Designing a minibinder against a cupin barrel protein

A histidine at the end of a loop, directly beside a second histidine that begins a strand, is the landmark of this site. The target is a Cupin 2 conserved barrel domain-containing protein from Erysipelotrichales, and the sequence used here may be just one domain of it.

Target sequence: MDYINKNSITVDALCGRGLIRAVGKNSCFDSDKMTVGYALYRKEYGIMEPHAHAEETVIITKSVNGYVSWGNDAHHLQRTIALEEGMILHIPENEWHAFHYDEGGCVEIVFIYGQGDNCRPEDNER

Starting minibinder, 79 residues: SDYDDEDDDEFLSAVVYRNEDGDYRALFRIGDDVYNVEVEQDLDDEPPYLAGIASVERDDDEVTAYLDLDDQLIEVTAN

The predicted pose of the binder on its target:
Amino acid sequence: MDYINKNSITVDALCGRGLIRAVGKNSCFDSDKMTVGYALYRKEYGIMEPHAHAEETVIITKSVNGYVSWGNDAHHLQRTIALEEGMILHIPENEWHAFHYDEGGCVEIVFIYGQGDNCRPEDNER
Amino acid sequence: SDYDDEDDDEFLSAVVYRNEDGDYRALFRIGDDVYNVEVEQDLDDEPPYLAGIASVERDDDEVTAYLDLDDQLIEVTAN
């Protein structure tokens, strides 16, 4: 059994989020079968543009005036809901989404993929 | 209950920013719709910053938003 606290993992500062890679490819613990990590949406990481990728499950671990928007178009997300701690989001493959928050707010999540990365199954080599 | 339009505008207003590719973009919400569009006009101040939504015009599938930043009005269009 392997274990680590997220506070011991280096945060990878990306555009729009801080990424804590716990399990999966290029993560603290190697796995080809699942990806698990934390994402931090805070002002210091800038603006998150809409994303689409492999099927994802998200658990909201913190929300201060946080929202998620989603849709079928990168430039127009048609749905928005407020986020609360404990919410579980199932994001279908290739559904565009973005996490937002108001000034002074933030969002933190656990993200899960059923594969070692966020690539779609058909984008992987045969 | 709340009549604080300034917080709602700041809350649901546009964010003007420069993305990783160096493009200027605006991200804003109108009701349940969130738009991410290119800012094609020159900006007086380098983003990121918040801008109020002064008005929105709809013509068929085209949405035009006029973003109010103190001394500049920024026009953005989404299809």

Every judgment about binding here rests on the scoring of predicted structures, so structures and outcomes alike are computed, not measured. Each round applies one or more mutations to the incumbent, the best design so far. The starting design has no reliably predicted position on the target.

Round 1 combines F11M+Y17R+N36M, and the variant ranks lower than the start. The mutations fall in a binder loop, strand 1 and strand 3, respectively, removing two aromatic rings and an amide. Neither design docks convincingly, so no contacts explain the loss, and no single mutation can be blamed.

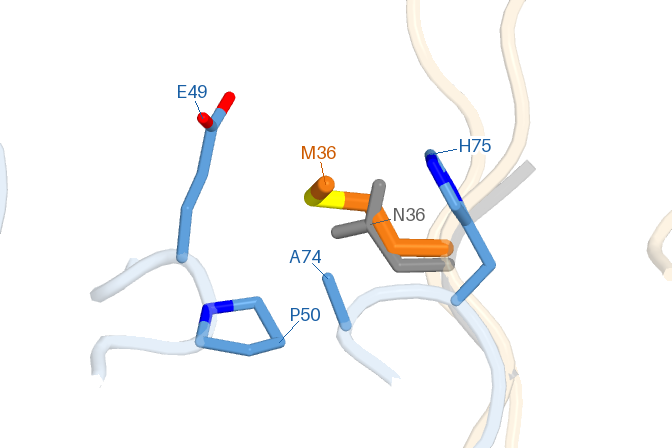
N36M is shown with target Glu49, Pro50, Ala74 and His75, with the old side chain in gray, the new one in orange and target residues in blue. Each close-up shows one of several predicted models, with close polar atoms joined by dashes; some don't hold up in repeat predictions, and the text doesn't count them.

Round 2 tests Y35H, and predicted affinity decreases. Histidine keeps an aromatic ring on binder strand 3 but is smaller and more polar than tyrosine. Placement on the target remains uncertain, and Tyr35 stays.

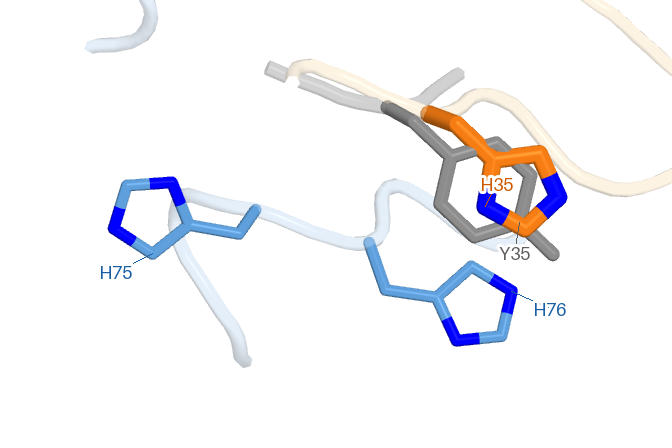
Y35H is shown beside target His75 and His76.

Round 3, V34A, ranks about level with the incumbent. Trimming this strand 3 side chain to a methyl group leaves the binder without a dependable pose, as before. The mutation is not kept.

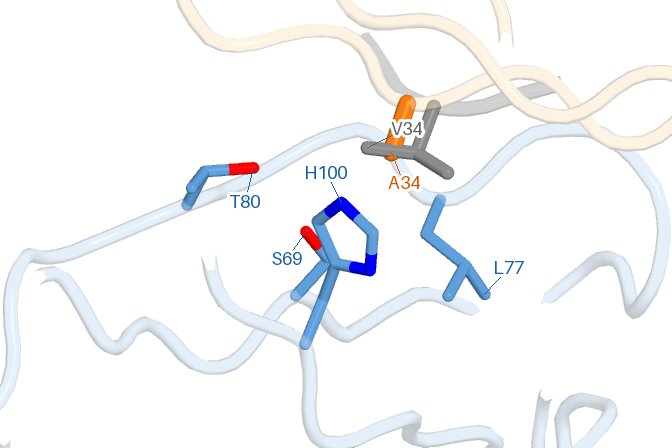
V34A appears with target Ser69, Leu77, Thr80 and His100.

In round 4, Y35Q is predicted to diminish binding. Glutamine can still form hydrogen bonds but has no ring. Together with round 2, this suggests that smaller polar side chains serve binder position 35 less well than tyrosine, though there is no trustworthy interface against which to check the idea.

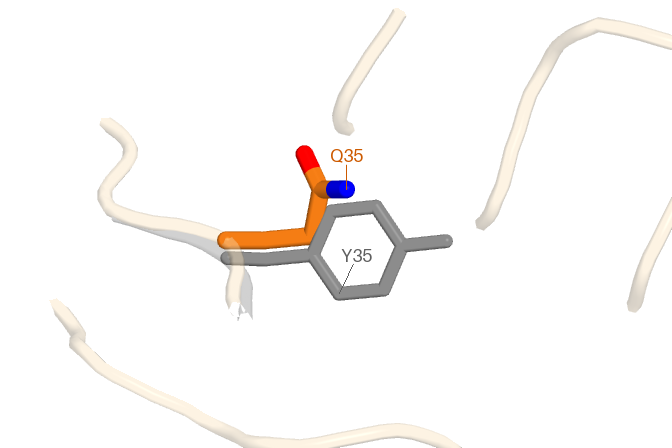
Y35Q is shown with the old binder laid onto the new pose and no target residue near enough to draw.

Round 5 brings D2E+Y3F+E20Q, a predicted loss. All three sit in binder loops: one lengthens an acidic side chain, one removes a hydroxyl and one neutralizes a charge. The complex is still poorly defined, so the cause is unknown.

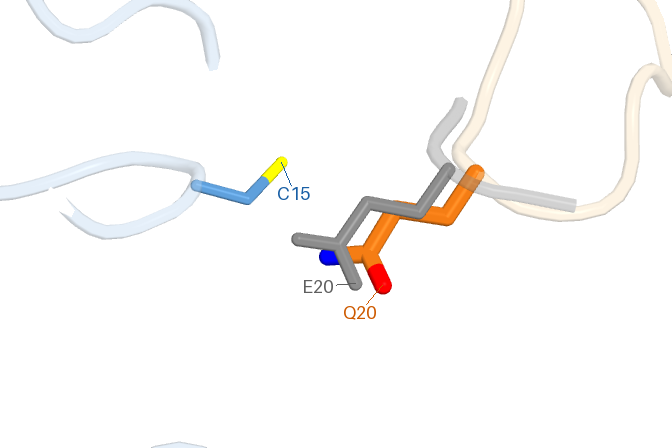
E20Q is shown with target Cys15.

With E10D+N19E+R29L, round 6 ranks worse. A loop acid is shortened, strand 1 gains an acid and strand 2 loses an arginine, making an already acidic binder more negative. Without a credible docking geometry, the loss cannot be tied to charge.

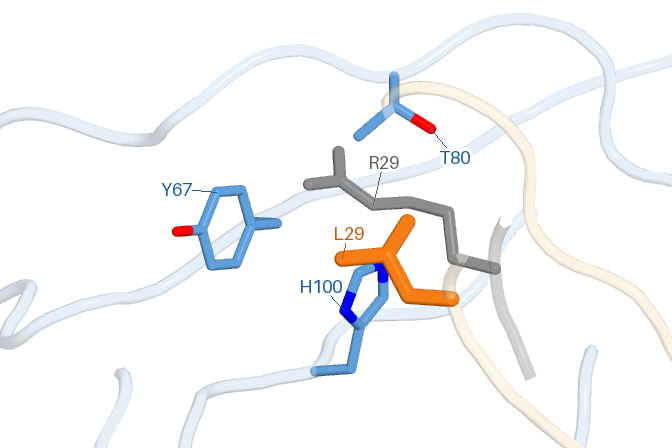
R29L appears with target Tyr67, Thr80 and His100.

Round 7 tries E10D+R25Y+V56A and ranks lower. Alongside the shortened loop acid, an aromatic ring replaces a positive charge on binder strand 2, and strand 4 loses some hydrophobic bulk. The prediction again offers no reliable contacts to interpret.

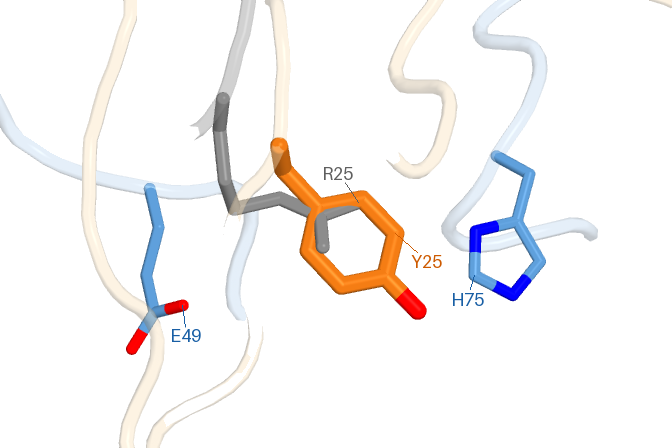
R25Y is shown with target Glu49 and His75.

In round 8, the mutations are L27Y+R29M+D32H, and predicted affinity decreases. Two side chains on the same face of binder strand 2 change together, and the following loop loses an acid. The binder's orientation stays unresolved, and the three effects cannot be separated.

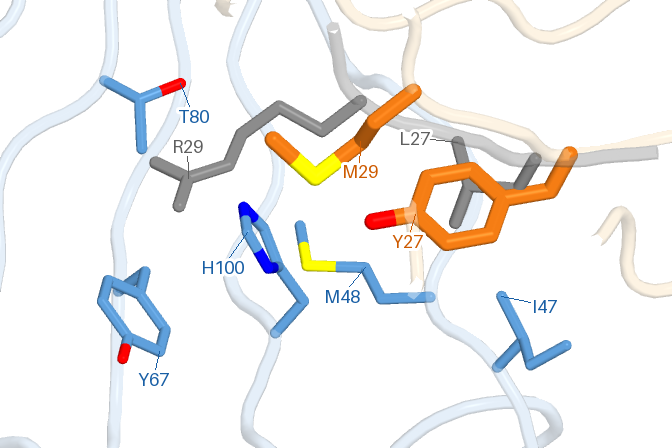
L27Y and R29M appear with target Ile47, Met48, Tyr67, Thr80 and His100.

Round 9, Y17N+Y35L+N36A, gives a predicted loss. Binder strands 1 and 3 each give up a tyrosine, and position 36 shrinks to alanine. The result agrees with the earlier losses on replacing Tyr35, but the other mutations and the uncertain placement prevent a firm assignment.

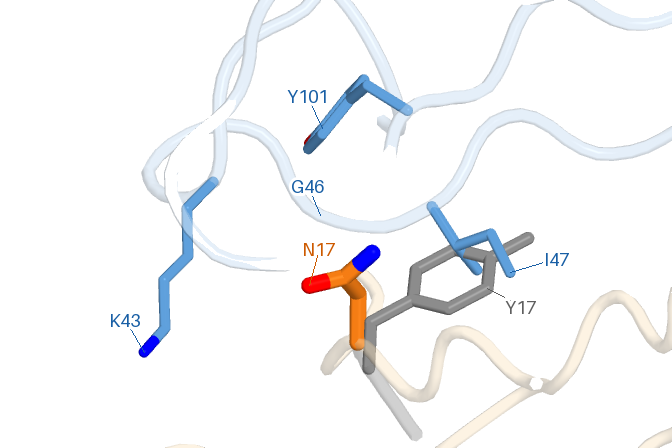
Y17N is shown with target Lys43, Gly46, Ile47 and Tyr101, with the old binder laid onto the new pose.

Round 10 applies Y17Q+N19K+V34A, which ranks worse. Since V34A alone makes little difference, the strand 1 mutations are the likelier cause, although no dependable contacts support that inference. The starting design is still the incumbent.

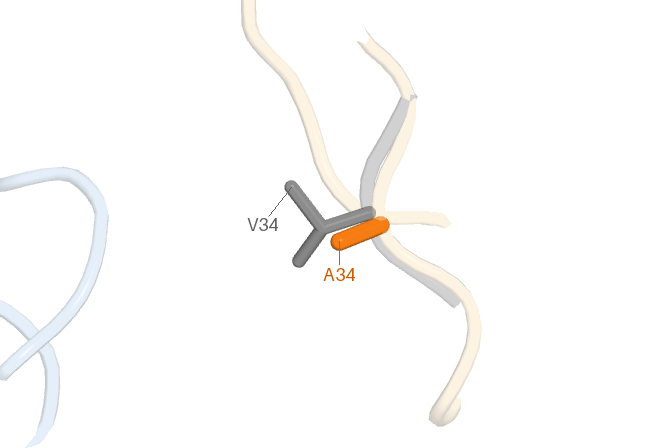
V34A is shown with the old binder laid onto the new pose and no target residue within drawing range.

Round 11 tests N36L, and predicted affinity increases greatly. The binder now takes a well-defined position on the target. Its Leu36, on strand 3, rests against target His75, the landmark histidine, and the two residues share a hydrogen bond between their backbones.

Asparagine has the same backbone groups, so any effect of the side chain on that bond is presumably indirect. Leucine favors strand geometry more than asparagine does and offers a branched nonpolar surface to the histidine, which may help hold the strand in register. Methionine and alanine appear here only in losing combinations, so hydrophobicity alone is not shown to be enough. N36L is carried forward.

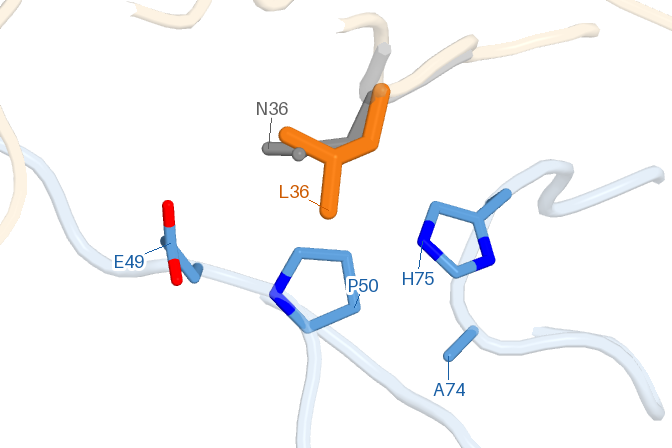
N36L appears with target Glu49, Pro50, Ala74 and His75.

Round 12 adds Y3F to the new incumbent, and the ranking is essentially unchanged. Neither ring at this binder loop position makes lasting contact with the target, which fits a hydroxyl of little importance. Elsewhere, binder Leu50 loses its contact with target Glu103 at no evident cost. Tyr3 stays.

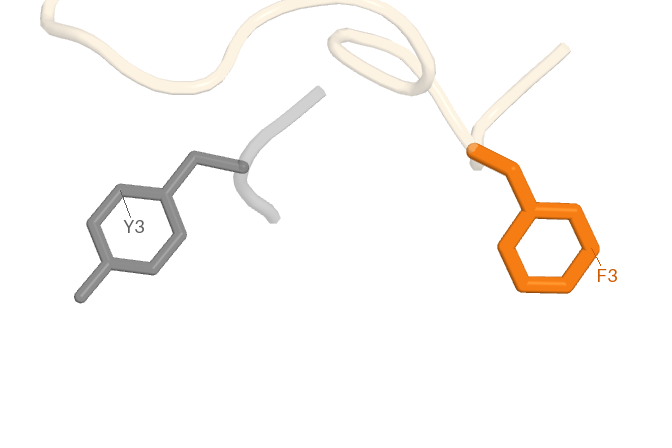
Y3F is shown with the old binder laid onto the new pose and no target residue close enough to include.

In round 13, N19M produces a large predicted loss. Binder Asn19, on strand 1, lies against target Glu49 and hydrogen bonds to it, whereas methionine only grazes it. An amide can donate a hydrogen bond to a carboxylate and a thioether cannot, which plausibly accounts for part of the drop.

The change also spreads. Binder Glu20 loses contact with target Cys15, binder Arg29 with target Thr80, and binder Tyr35 no longer hydrogen bonds to target His76. A new hydrogen bond from the binder's Leu36 backbone to target His75 does not make up the difference. Asn19 may therefore help seat the binder as a whole, and it is retained.

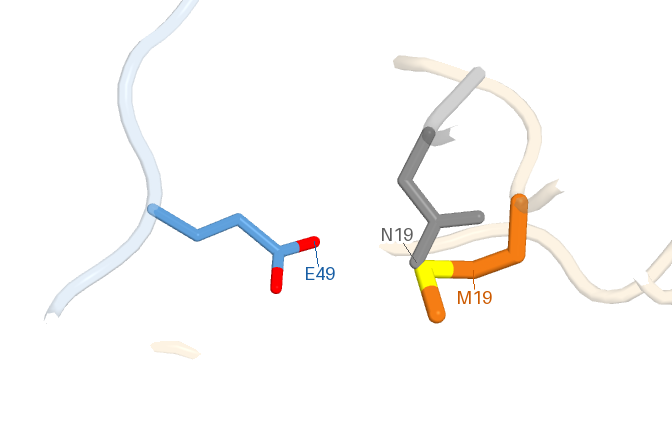
N19M is shown beside target Glu49.

Round 14 combines R29V+D32T+V34H and ranks lower. On binder strand 2, Arg29 lies against target Tyr67 and Thr80, while the shorter valine loses both and merely brushes target His100. Binder Thr32 keeps the loop's contacts with target Arg79 and Thr80 and adds hydrogen bonds to the backbones of target Gln78 and Thr80. Binder His34 preserves valine's contacts with target Ser69 and Leu77 and also reaches Pro50 and His100.

Added contacts thus do not guarantee a better design. Losing arginine's long reach may outweigh them, or a polar histidine may be costly to bury beside proline and leucine. The round cannot distinguish these explanations, and all three mutations are dropped.

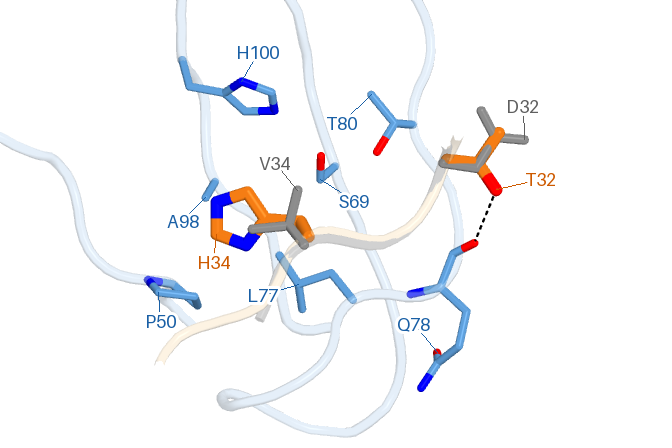
V34H and D32T appear with target Pro50, Ser69, Leu77, Gln78, Thr80, Ala98 and His100.

Round 15, L50W, is predicted to boost binding. Leucine at this position on binder strand 4 touches only target Glu103. Tryptophan keeps that contact, spreads across target Lys43, Ile47, Tyr101 and Asp102, and hydrogen bonds to the backbone of Tyr101. The indole probably suits this patch because it pairs a broad packing surface with an NH donor, which leucine's side chain lacks. Binder Leu27 also gains contact with target His100, and binder Pro48 with target Lys43. L50W joins N36L in the incumbent.

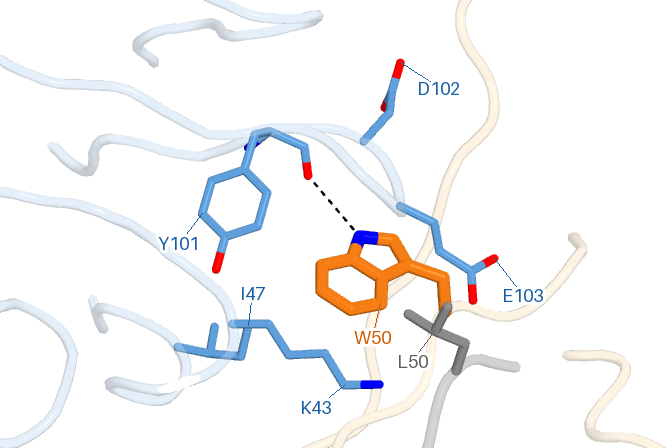
L50W is shown with target Lys43, Ile47, Tyr101, Asp102 and Glu103.

With V34I in round 16, predicted affinity holds about steady. In the current incumbent, binder Val34 sits against target Ser69 and shares a backbone hydrogen bond with target Leu77. Isoleucine keeps both and adds packing against Leu77, without apparent benefit. Both side chains are beta-branched and suit a strand, which may be why they perform alike. Val34 stays.

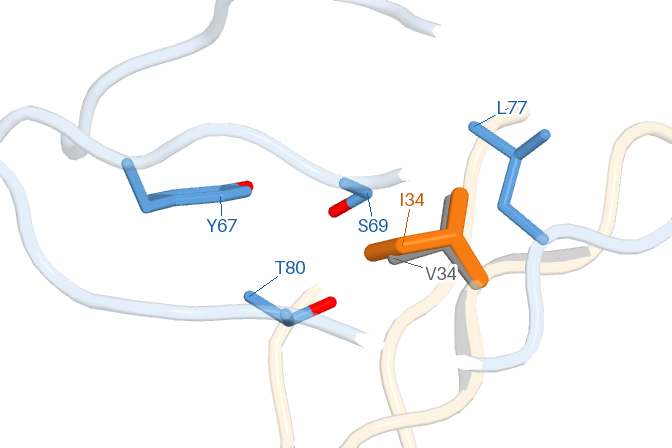
V34I appears with target Tyr67, Ser69, Leu77 and Thr80.

Round 17 introduces F11K+D44P+P47G, and the variant ranks higher. None of these binder loop positions holds a persistent target contact before or after, so direct contacts do not explain the gain. Nearby, binder Pro48 now meets target Ile47. Proline restricts the backbone and glycine frees it, so the loop leading to Trp50 may be reshaped, but F11K could also contribute. All three are carried forward, with none individually credited.

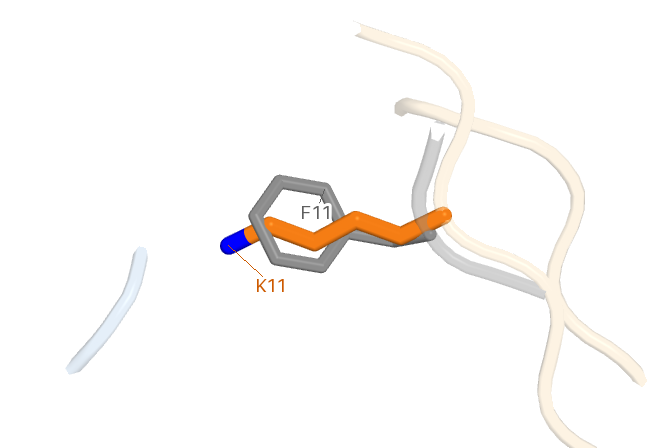
F11K is shown with no target residue near enough to draw.

The best design overall carries F11K+N36L+D44P+P47G+L50W. It ranks far better than the start, and its interface is predicted with confidence.

Final sequence: SDYDDEDDDEKLSAVVYRNEDGDYRALFRIGDDVYLVEVEQDLPDEGPYWAGIASVERDDDEVTAYLDLDDQLIEVTAN

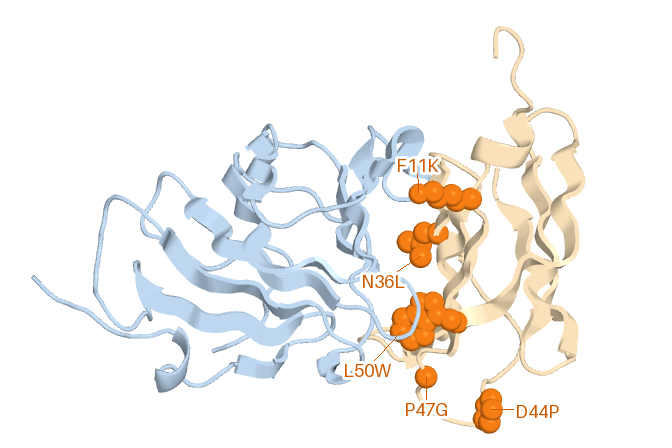
The whole final complex is shown with the target in pale blue, the binder in pale orange and the side chains that differ from the start as orange spheres.

The predictions favor a binder that lays a strand and its adjoining loop along the target stretch from His75 to Thr80. Backbone hydrogen bonds join binder Leu36 to target His75, binder Val34 to target Leu77, and binder Asp32 to target Arg79 and Thr80. Leucine at 36 is the best-supported choice, and valine or isoleucine serves at 34. Binder Asp33 and Tyr35 both hydrogen bond to target His76, and every tested replacement of Tyr35 ranks lower, although those tests precede a defined pose.

Around target Glu49, the modelled interface favors hydrogen bond donors and positive charge: binder Tyr17 hydrogen bonds to it, Arg25 forms a salt bridge and Asn19 rests against it. The earlier Asn19 hydrogen bond is not seen in the final model, so that residue's size and polarity may matter as much as the bond itself. For the target patch of Lys43, Ile47 and Tyr101 to Glu103, the predictions favor tryptophan at binder position 50, with binder Val15, Tyr17 and Pro48 covering Ile47. On binder strand 2, Leu27 supplies a nonpolar surface for target Pro50 and His100, while the long Arg29 reaches target Tyr67 and Thr80.

The predictions argue against methionine at binder position 19, asparagine at 36 and smaller polar residues at 35. Replacing Arg29 also looks unfavorable, though it is tested only in combinations. Extra contacts alone are a poor reason to keep a mutation, while loop positions that do not touch the target can still contribute to a predicted gain.